# A nanobody against a Flavobacteriales anti-sigma factor antagonist

The starting design is a 112-residue nanobody that the model cannot seat with confidence on its target, an anti-sigma factor antagonist from Flavobacteriales. All structures and outcomes here are model predictions, and experiments might show different effects on binding.

Target, possibly one domain of the protein: MNLKFSTIIEGDCSIVMLSGKILSDGDIEGLSNHIDQLTNWKVIFDLSQLSHINSSGISVFVKTMTKCRINHGDLMITNPNKMISQLFEITKMNEVFTIQNSNEAALNQFK

Starting nanobody: EVQLVESGGGLVQAGGSLRLSCVASGIGASTDFMAWYRQPPGNERDWVATIVDDLVTYADSVKGRFTVSRDNAKNTLYLQMNSLEPEDTATYYCWDFDRNIWGQGTLVTVSS

Modelled complex:
């Protein structure tokens, strides 16, 4: 298991901190199950400790975003490293996701 | 071991339509996270569209005219191009994100 995650609740927002790497479908299964159990639809994925993401990881991010928006919330992504940022730019996912420079910025935008 | 093969290019008059295909073959082939790019003659490769599962995003220059779809049974990604303009003249490539592989390209020429 190359991915670890933990969740902090701030008001009506869930901050899911990701660390490690997403290299295979097995790495994201636990995260996907955790997201299915969330009751807050204002969600922040904090990538400050995430070093790598693959297509399965991006797919889970898209599915989470869609689920949040259907429930009148949103998904925000914070703190992607340079490699992940370049990946978002090449795939144009930076135009799909709401990306913020900090968790504080994301929380303020949810207000 | 995955290979991408584009087809469906050709000569078409402005205002016309074409449908391009990208067949993904080999063990582990999928069309879940792919993109269409195009390279106009003498220019750099430009992004056209990206598909992630059921979400498709388009470049502003093609939005409303081009549509991406797929047939999972055939492992085939499609690019439906309508209302073609001479500026759409290019070699069109599909690209597999995880494997960082490109097809050979298929040439589209739009005449005025």
């Amino acid at each position: 298991m190359n991915l670890k995650f933990s969740t902090i609740i701030e008001g009506d927002c869930s901050i899911v901190m990701l660390s490690g790497k997403i290299l295979s479908d097995g790495d994201i299964e636990g995260l996907s199950n955790h997201i299915d159990q969330l009751t807050n639809w204002k969600v922040i994925f904090d990538l400050s400790q995430l070093s790598h993401i693959n297509s399965s990881g991006i797919s889970v991010f898209v599915k989470t975003m869609t689920k949040c928006r259907i429930n009148h919330g949103d998904l925000m992504i914070t703190n992607p490293n340079k490699m992940i940022s370049q990946l978002f730019e090449i795939t144009k996912m930076n135009e799909v996701f709401t990306i913020q420079n900090s968790n504080e910025a994301a929380l303020n935008q949810f207000k | 071991e995955v290979q991408l093969v584009e087809s469906g290019g050709g000569l078409v008059q402005a205002g016309g339509s074409l449908r391009l295909s990208c067949v993904a073959s080999g063990i582990g082939a999928s069309t879940d996270f792919m993109a269409w790019y195009r390279q106009p003659p003498g220019n750099e490769r430009d992004w056209v569209a990206t598909i992630v599962d059921d979400l498709v995003t388009y470049a502003d220059s093609v939005k409303g005219r081009f549509t991406v779809s797929r047939d999972n049974a055939k492992n085939t990604l499609y690019l439906q191009m309508n209302s073609l303009e001479p500026e759409d003249t290019a070699t069109y490539y599909c690209w597999d994100f995880d494997r960082n592989i490109w097809g050979q390209g298929t040439l589209v020429t739009v005449s005025s």

Numbering runs sequentially along each chain and follows no antibody scheme. Every swap is in the nanobody, and each mutant is built on and compared with the reference, the best design up to that point.

## The three CDR loops

The first mutant changes Asp53 to Asn in CDR2 and Asp98 to Tyr in CDR3, neither of which has a known partner. It is inferior by the score. Two negative charges are gone, but the pose remains uncertain and no contact explains the decline.

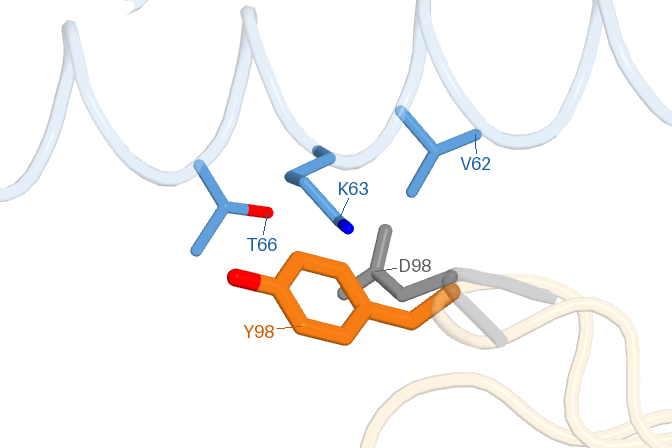
Asp98 to Tyr near target Val62, Lys63 and Thr66, with the old binder laid onto the new pose; close-ups show old side chains in gray, new ones in orange and target residues in blue. These views use one predicted model apiece and draw its polar contacts as dashes; the text follows the consensus of the predictions, so the two can differ.

Phe33 to Thr in CDR1 comes with Thr50 to Ser in CDR2, again with no dependable contacts beforehand. The model rates this mutant less likely to bind. Both side chains shrink, which may remove useful surface, though there is no reliable pose to confirm it.

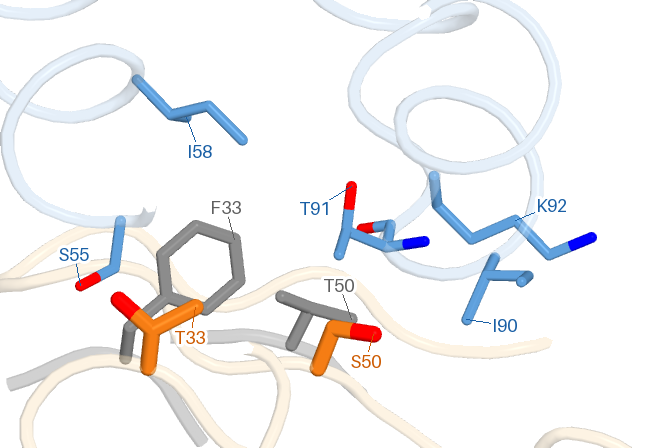
Phe33 to Thr and Thr50 to Ser, with target Ser55, Ile58, Ile90, Thr91 and Lys92.

Phe97 to Tyr adds a hydroxyl to a CDR3 ring whose partners are unknown. By the score, the result is inferior. The placement is still unresolved, so the cost of burying a polar group is only a possible explanation.

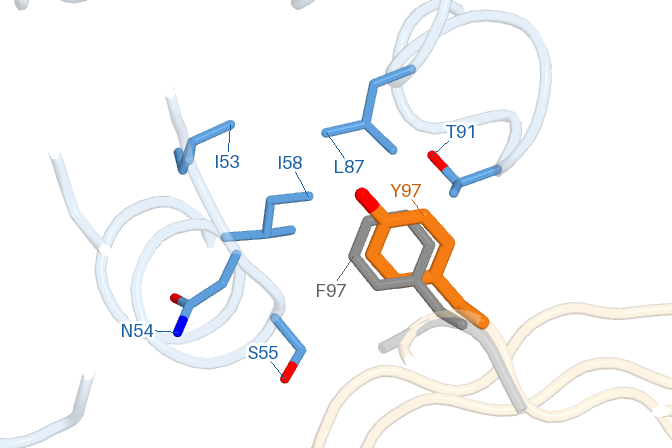
Phe97 to Tyr, with target Asn54, Ser55, Ile58, Leu87 and Thr91.

Thr31 to Leu makes a small polar CDR1 residue, also without established contacts, larger and hydrophobic. The mutant is about level with the reference and is not kept. The added nonpolar surface does not settle the pose.

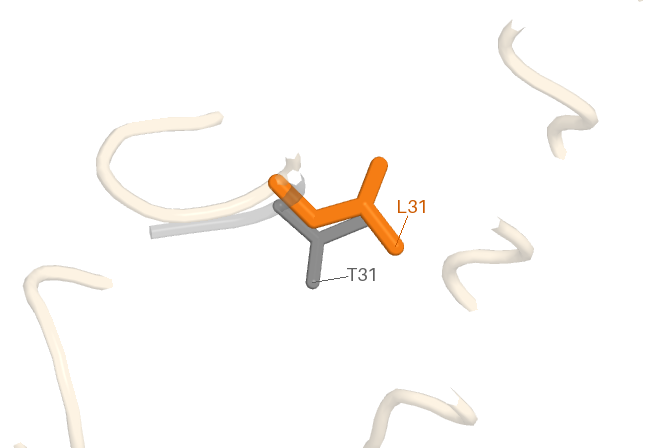
Thr31 to Leu, with no target residue close enough to draw.

Phe33 to Leu is paired with Asp98 to Pro, both still lacking defined partners. Binding is less likely, by the model. Leucine gives up the ring and proline restricts the CDR3 backbone, but with the pose undecided neither can be singled out.

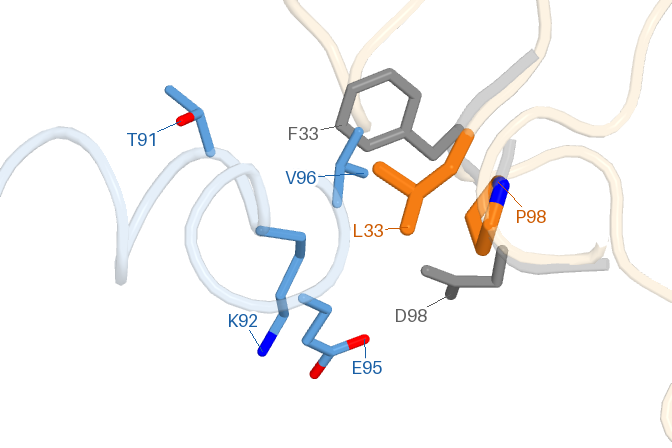
Phe33 to Leu and Asp98 to Pro near target Thr91, Lys92, Glu95 and Val96, with the old binder laid onto the new pose.

Thr57 to Ile replaces a hydroxyl with an ethyl group at a CDR2 position with no assigned contacts. This mutant is superior by the score and becomes the reference. The model now places the nanobody with confidence, Ile57 resting against target Lys92 and Val96. Valine and the hydrocarbon stem of lysine offer a nonpolar surface that probably suits isoleucine better than threonine.

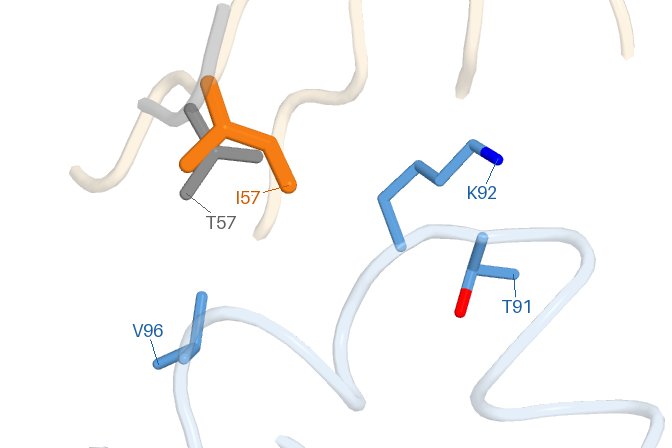
Thr57 to Ile, with target Thr91, Lys92 and Val96.

## The surface around target Ser55 and Ile58

Phe33 to Leu and Phe97 to Leu remove two rings together. Both lie against target Ser55, Ile58 and Thr91, and Phe97 also reaches Asn54 and Leu87. The mutant is inferior by the score. Leu33 keeps only target Ser55 and Leu97 only Thr91, while nanobody Trp95 shifts from target Thr91 to Ile90. The leucines may fit this surface poorly, but their separate effects are unknown.

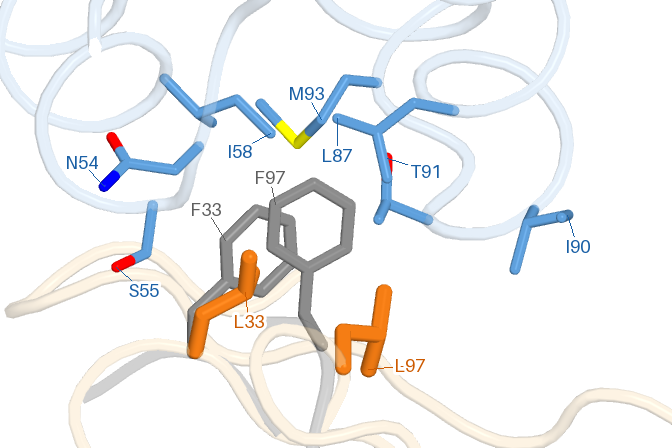
Phe33 to Leu and Phe97 to Leu, with target Ser55, Ile58, Leu87, Thr91 and Met93.

The next mutant combines Asp32 to Ser in CDR1 with Val52 to Leu in CDR2. Asp32 has no lasting contact, and Val52 sits against target Met93. The model finds the mutant far more likely to bind, and both swaps are carried forward. Leu52 meets target Ile58 and Ser59, Ser32 grazes Ser55, and nanobody Trp95 picks up Ile90. Leucine's longer reach may fit this helix better, and removing a charge beside the interface could also help.

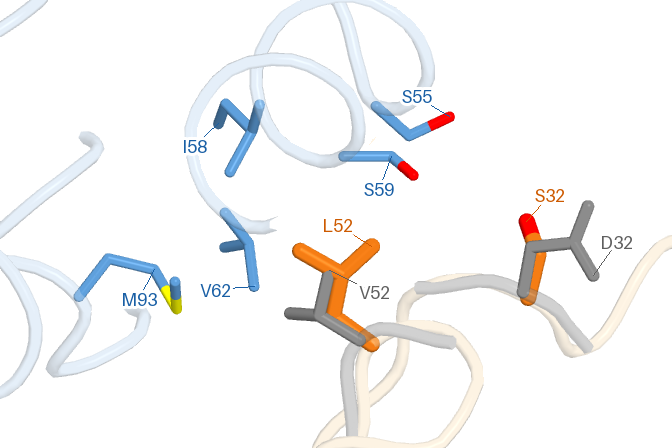
Asp32 to Ser and Val52 to Leu, with target Ser55, Ile58, Ser59, Val62 and Met93.

Leu52 to Val is tried with Asp98 to Phe. In the reference, Leu52 leans on target Ile58 and Ser59, while Asp98 nestles against Ser55 and hydrogen bonds to both its backbone and its side chain. The mutant is far inferior by the score. Val52 touches target Ile58 and Met93, and Phe98 lies against Asn54 without the hydrogen bonds. Nanobody Phe33 trades target Thr91 and Met93 for Ser59, and Phe97 loses Asn54. Losing the polar anchor is a plausible cause, though the shorter residue at 52 may contribute.

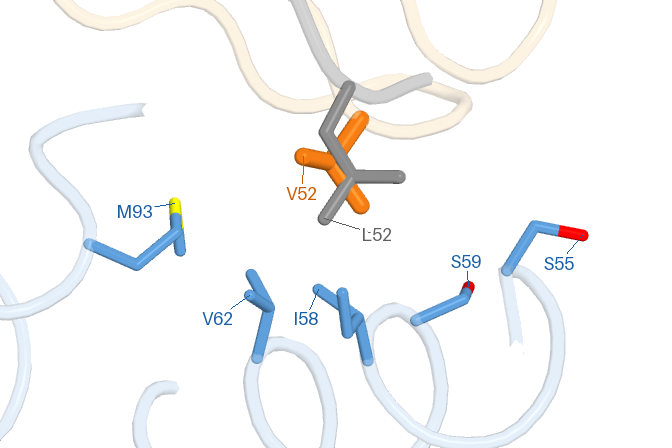
Leu52 to Val, with target Ser55, Ile58, Ser59, Val62 and Met93.

Phe33 to Ile is combined with Phe97 to Gly. Phe33 covers target Ser55, Ile58, Thr91 and Met93, and Phe97 spans Asn54, Ser55, Ile58, Leu87 and Thr91. By the score this mutant is far superior, and it takes over as the reference. Ile33 keeps the ring's partners and adds a hydrogen bond from its backbone to target Ser55. Gly97 makes no steady contact, nanobody Trp102 gains target Ile90, and nanobody Leu55 loses target Val96. Less bulk may let the nanobody settle closer, although neither swap can be credited alone. A residue with many contacts evidently can still be dispensable.

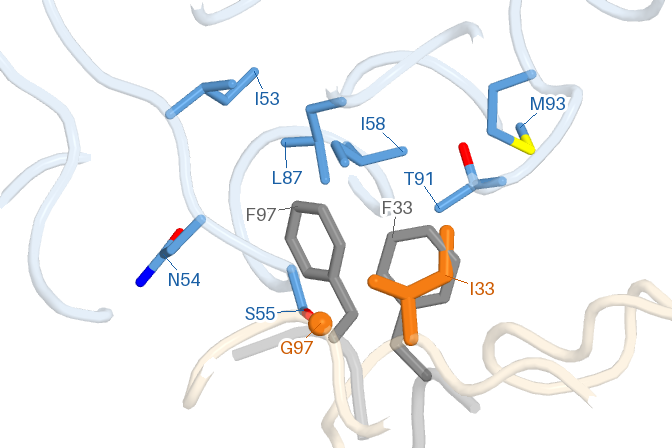
Phe33 to Ile and Phe97 to Gly, with target Asn54, Ser55, Ile58, Leu87, Thr91 and Met93.

## Contacts along the target helix from Ser55 to Lys63

Leu52 to Tyr and Asp98 to Leu alter both the packing on target Ile58 and Ser59 and the residue that hydrogen bonds to Ser55. The model considers this mutant much less likely to bind. It no longer finds a reliable placement. Tyrosine may be too bulky against the helix, and a leucine side chain cannot accept hydrogen bonds.

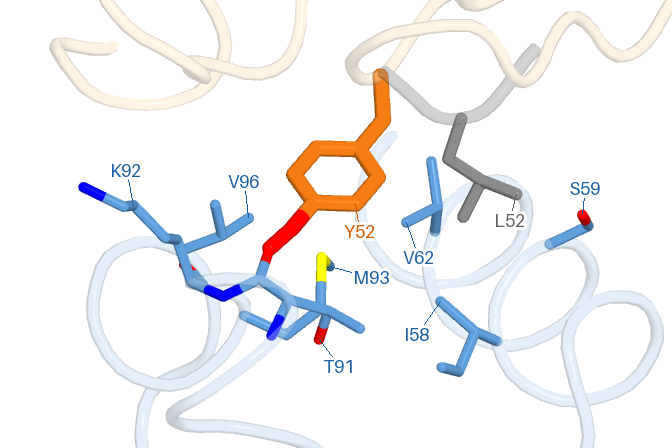
Leu52 to Tyr, with target Ile58, Ser59, Val62 and Met93.

Ser32 to Gly and Asp98 to Met both concern target Ser55, which Ser32 brushes and Asp98 holds through hydrogen bonds. The score puts the mutant far below the reference. Its pose is uncertain. Methionine is a poor substitute for a carboxylate, which seems the likelier problem, though glycine could also loosen CDR1.

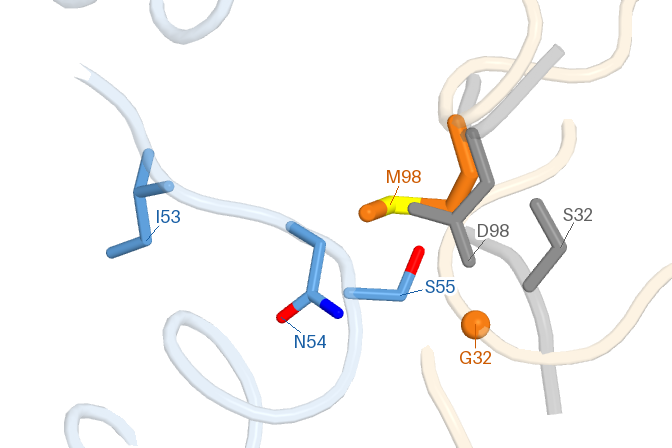
Ser32 to Gly and Asp98 to Met near target Ile53, Asn54 and Ser55, with the mutant laid onto the earlier pose.

Thr31 to Ile accompanies Ile33 to Leu. Thr31 only skims target Ser55, whereas Ile33 has its backbone bond there and contacts Ser55, Ile58, Thr91 and Met93. The mutant is about as likely to bind, by the model, and the reference stays. Ile31 has no stable partner, and Leu33 retains just target Ser55 and Thr91, without the hydrogen bond. The contacts do not explain the tie, which suggests that those lost are not essential here.

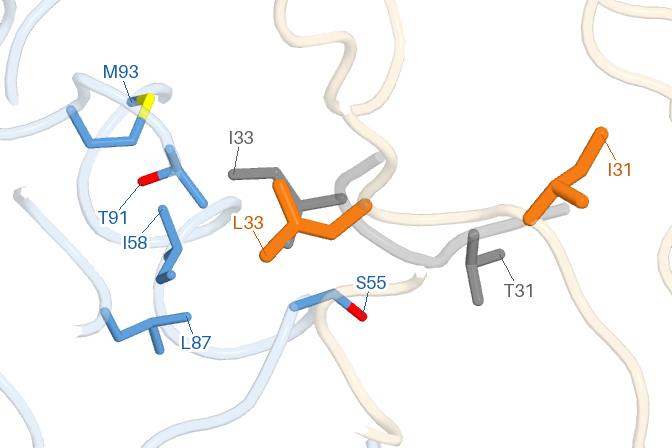
Thr31 to Ile and Ile33 to Leu, with target Ser55, Ile58, Leu87, Thr91 and Met93.

Leu52 to Val now comes with Arg99 to Ser in CDR3. Leu52 rests on target Ile58 and Ser59, and Arg99 has no regular partner. This mutant is far inferior by the score. Val52 contacts target Ser59, Val62 and Met93, and Ser99 remains unengaged. Nanobody Ser32 presses on target Ser55 and nanobody Asp53 gains a salt bridge to target Lys63. However, Ile33 loses its backbone bond, and both it and nanobody Leu55 lose target Met93. Valine may shift the fit in a way the salt bridge cannot repay, though an indirect role for Arg99 is possible.

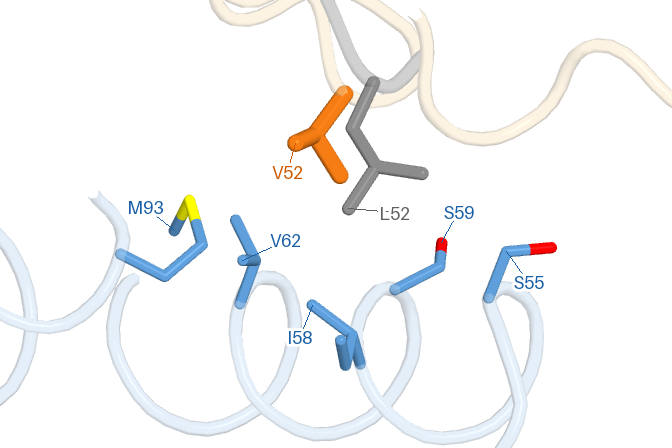
Leu52 to Val, with target Ser55, Ile58, Ser59, Val62 and Met93.

Ser32 to Asp and Leu52 to Val restore two starting residues, replacing the light touch on target Ser55 and the packing on Ile58 and Ser59. Binding becomes far less likely, by the model, and no dependable pose remains. The Ser32 and Leu52 pair thus appears to matter with Ile33 and Gly97 in place, as it did with the two phenylalanines.

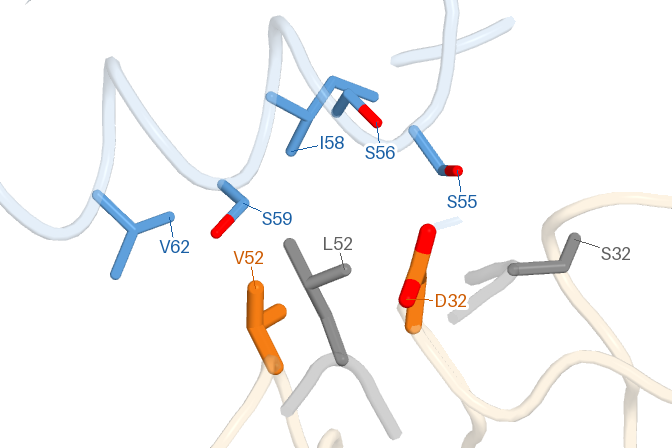
Ser32 to Asp and Leu52 to Val, with target Ser55, Ser56, Ile58, Ser59 and Val62.

Leu55 to Lys puts a charge on the nanobody CDR2 residue that lies against target Val62 and Met93. The mutant is far inferior by the score. The model cannot place it confidently. Both partners are hydrophobic, so lysine probably packs less well and brings a charge that they cannot compensate.

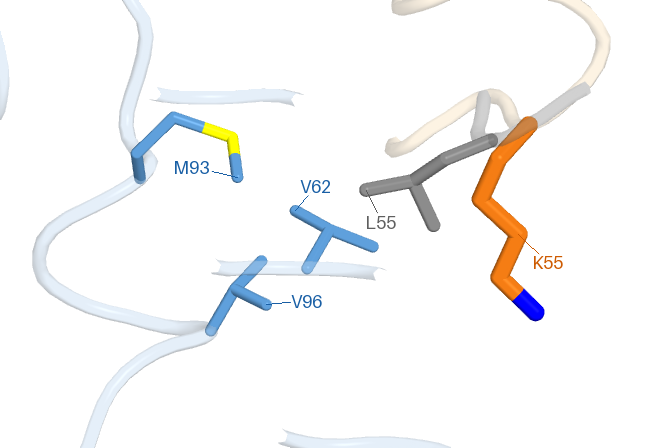
Leu55 to Lys near target Val62, Met93 and Val96, with the mutant laid onto the earlier pose.

Asp98 to Gln lengthens and neutralizes the side chain that hydrogen bonds to target Ser55. By the model, this mutant is far less likely to bind, and its placement becomes unreliable. Being polar is apparently not enough. Target Ser55 lies at the start of a helix, where exposed backbone NH groups often favor a short, negatively charged acceptor. That reading fits the other replacements of Asp98, and this mutant isolates the position.

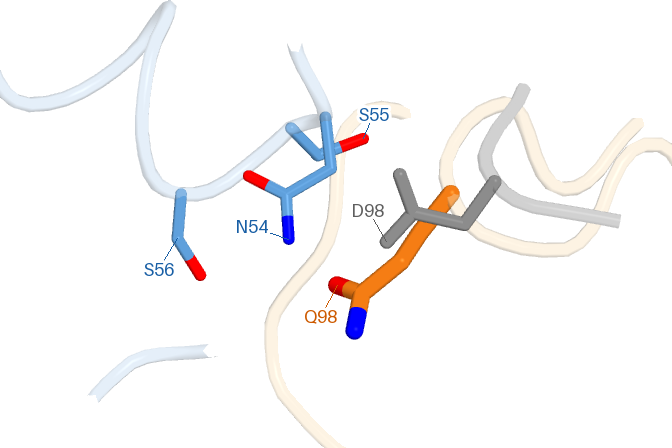
Asp98 to Gln, with target Asn54, Ser55 and Ser56.

## CDR2 between target Ile58 and Val96

Leu52 to Gly removes the side chain facing target Ile58 and Ser59, and Ile57 to Tyr enlarges the one facing Lys92 and Val96. The result is far inferior by the score, with no trustworthy pose. Glycine may leave a gap and tyrosine may crowd its site, but the two effects cannot be separated.

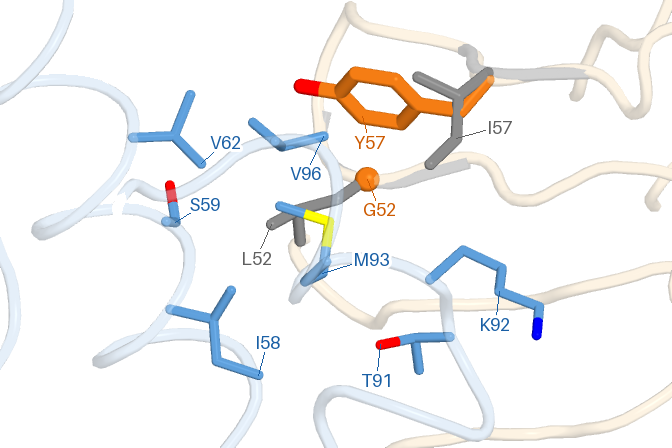
Leu52 to Gly and Ile57 to Tyr near target Ile58, Ser59, Lys92 and Val96, with the mutant laid onto the earlier pose.

## The whole interface

The best design carries Asp32 to Ser, Phe33 to Ile, Val52 to Leu, Thr57 to Ile and Phe97 to Gly. It has a confident predicted interface and is far more likely to bind than the start, by the model.

Its sequence: EVQLVESGGGLVQAGGSLRLSCVASGIGASTSIMAWYRQPPGNERDWVATILDDLVIYADSVKGRFTVSRDNAKNTLYLQMNSLEPEDTATYYCWDGDRNIWGQGTLVTVSS

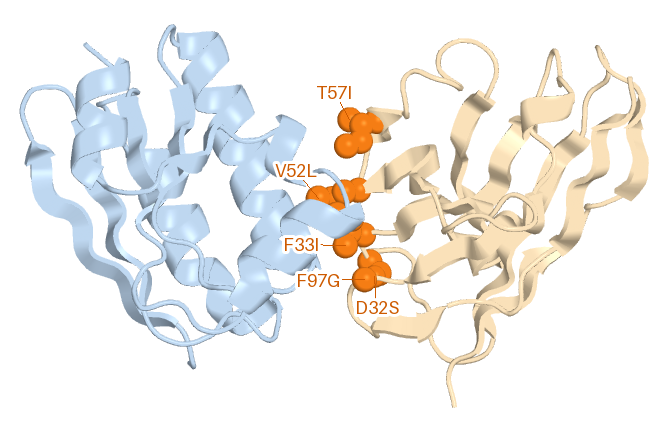
The final complex, with the target in pale blue, the nanobody in pale orange and the side chains that differ from the start as orange spheres.

The predictions favor medium-sized aliphatic side chains across the target's nonpolar surface. Nanobody Leu52 covers target Ile58 and Ser59, Leu55 covers Val62 and Met93, and Ile57 covers Lys92 and Val96. Single swaps support Leu55 and Ile57, while the evidence for Leu52 comes only from pairs. Ile33, facing target Ser55, Ile58, Thr91 and Met93, is favored together with Gly97. Leucine at 33 appears tolerable in that setting, and position 31 seems to matter little.

The clearest polar preference is for aspartate at nanobody position 98, hydrogen bonded to target Ser55. Further modelled hydrogen bonds join nanobody Tyr37 and Thr50 to the backbone of target Ile90 and Thr91, respectively, and nanobody Asp53 to target Ser59. Among the nanobody's tryptophans, Trp47 lies on target Lys92, Trp95 on Leu87, Ile90 and Thr91, and Trp102 on Ile90. Apart from Asp98, none of these residues is tested alone.

The predictions argue against replacing nanobody Asp98, even with glutamine, and against lysine at 55. With less certainty, because the swaps come in pairs, they also disfavor shrinking or enlarging Leu52, tyrosine at 57, aspartate at 32 and keeping phenylalanine at both 33 and 97.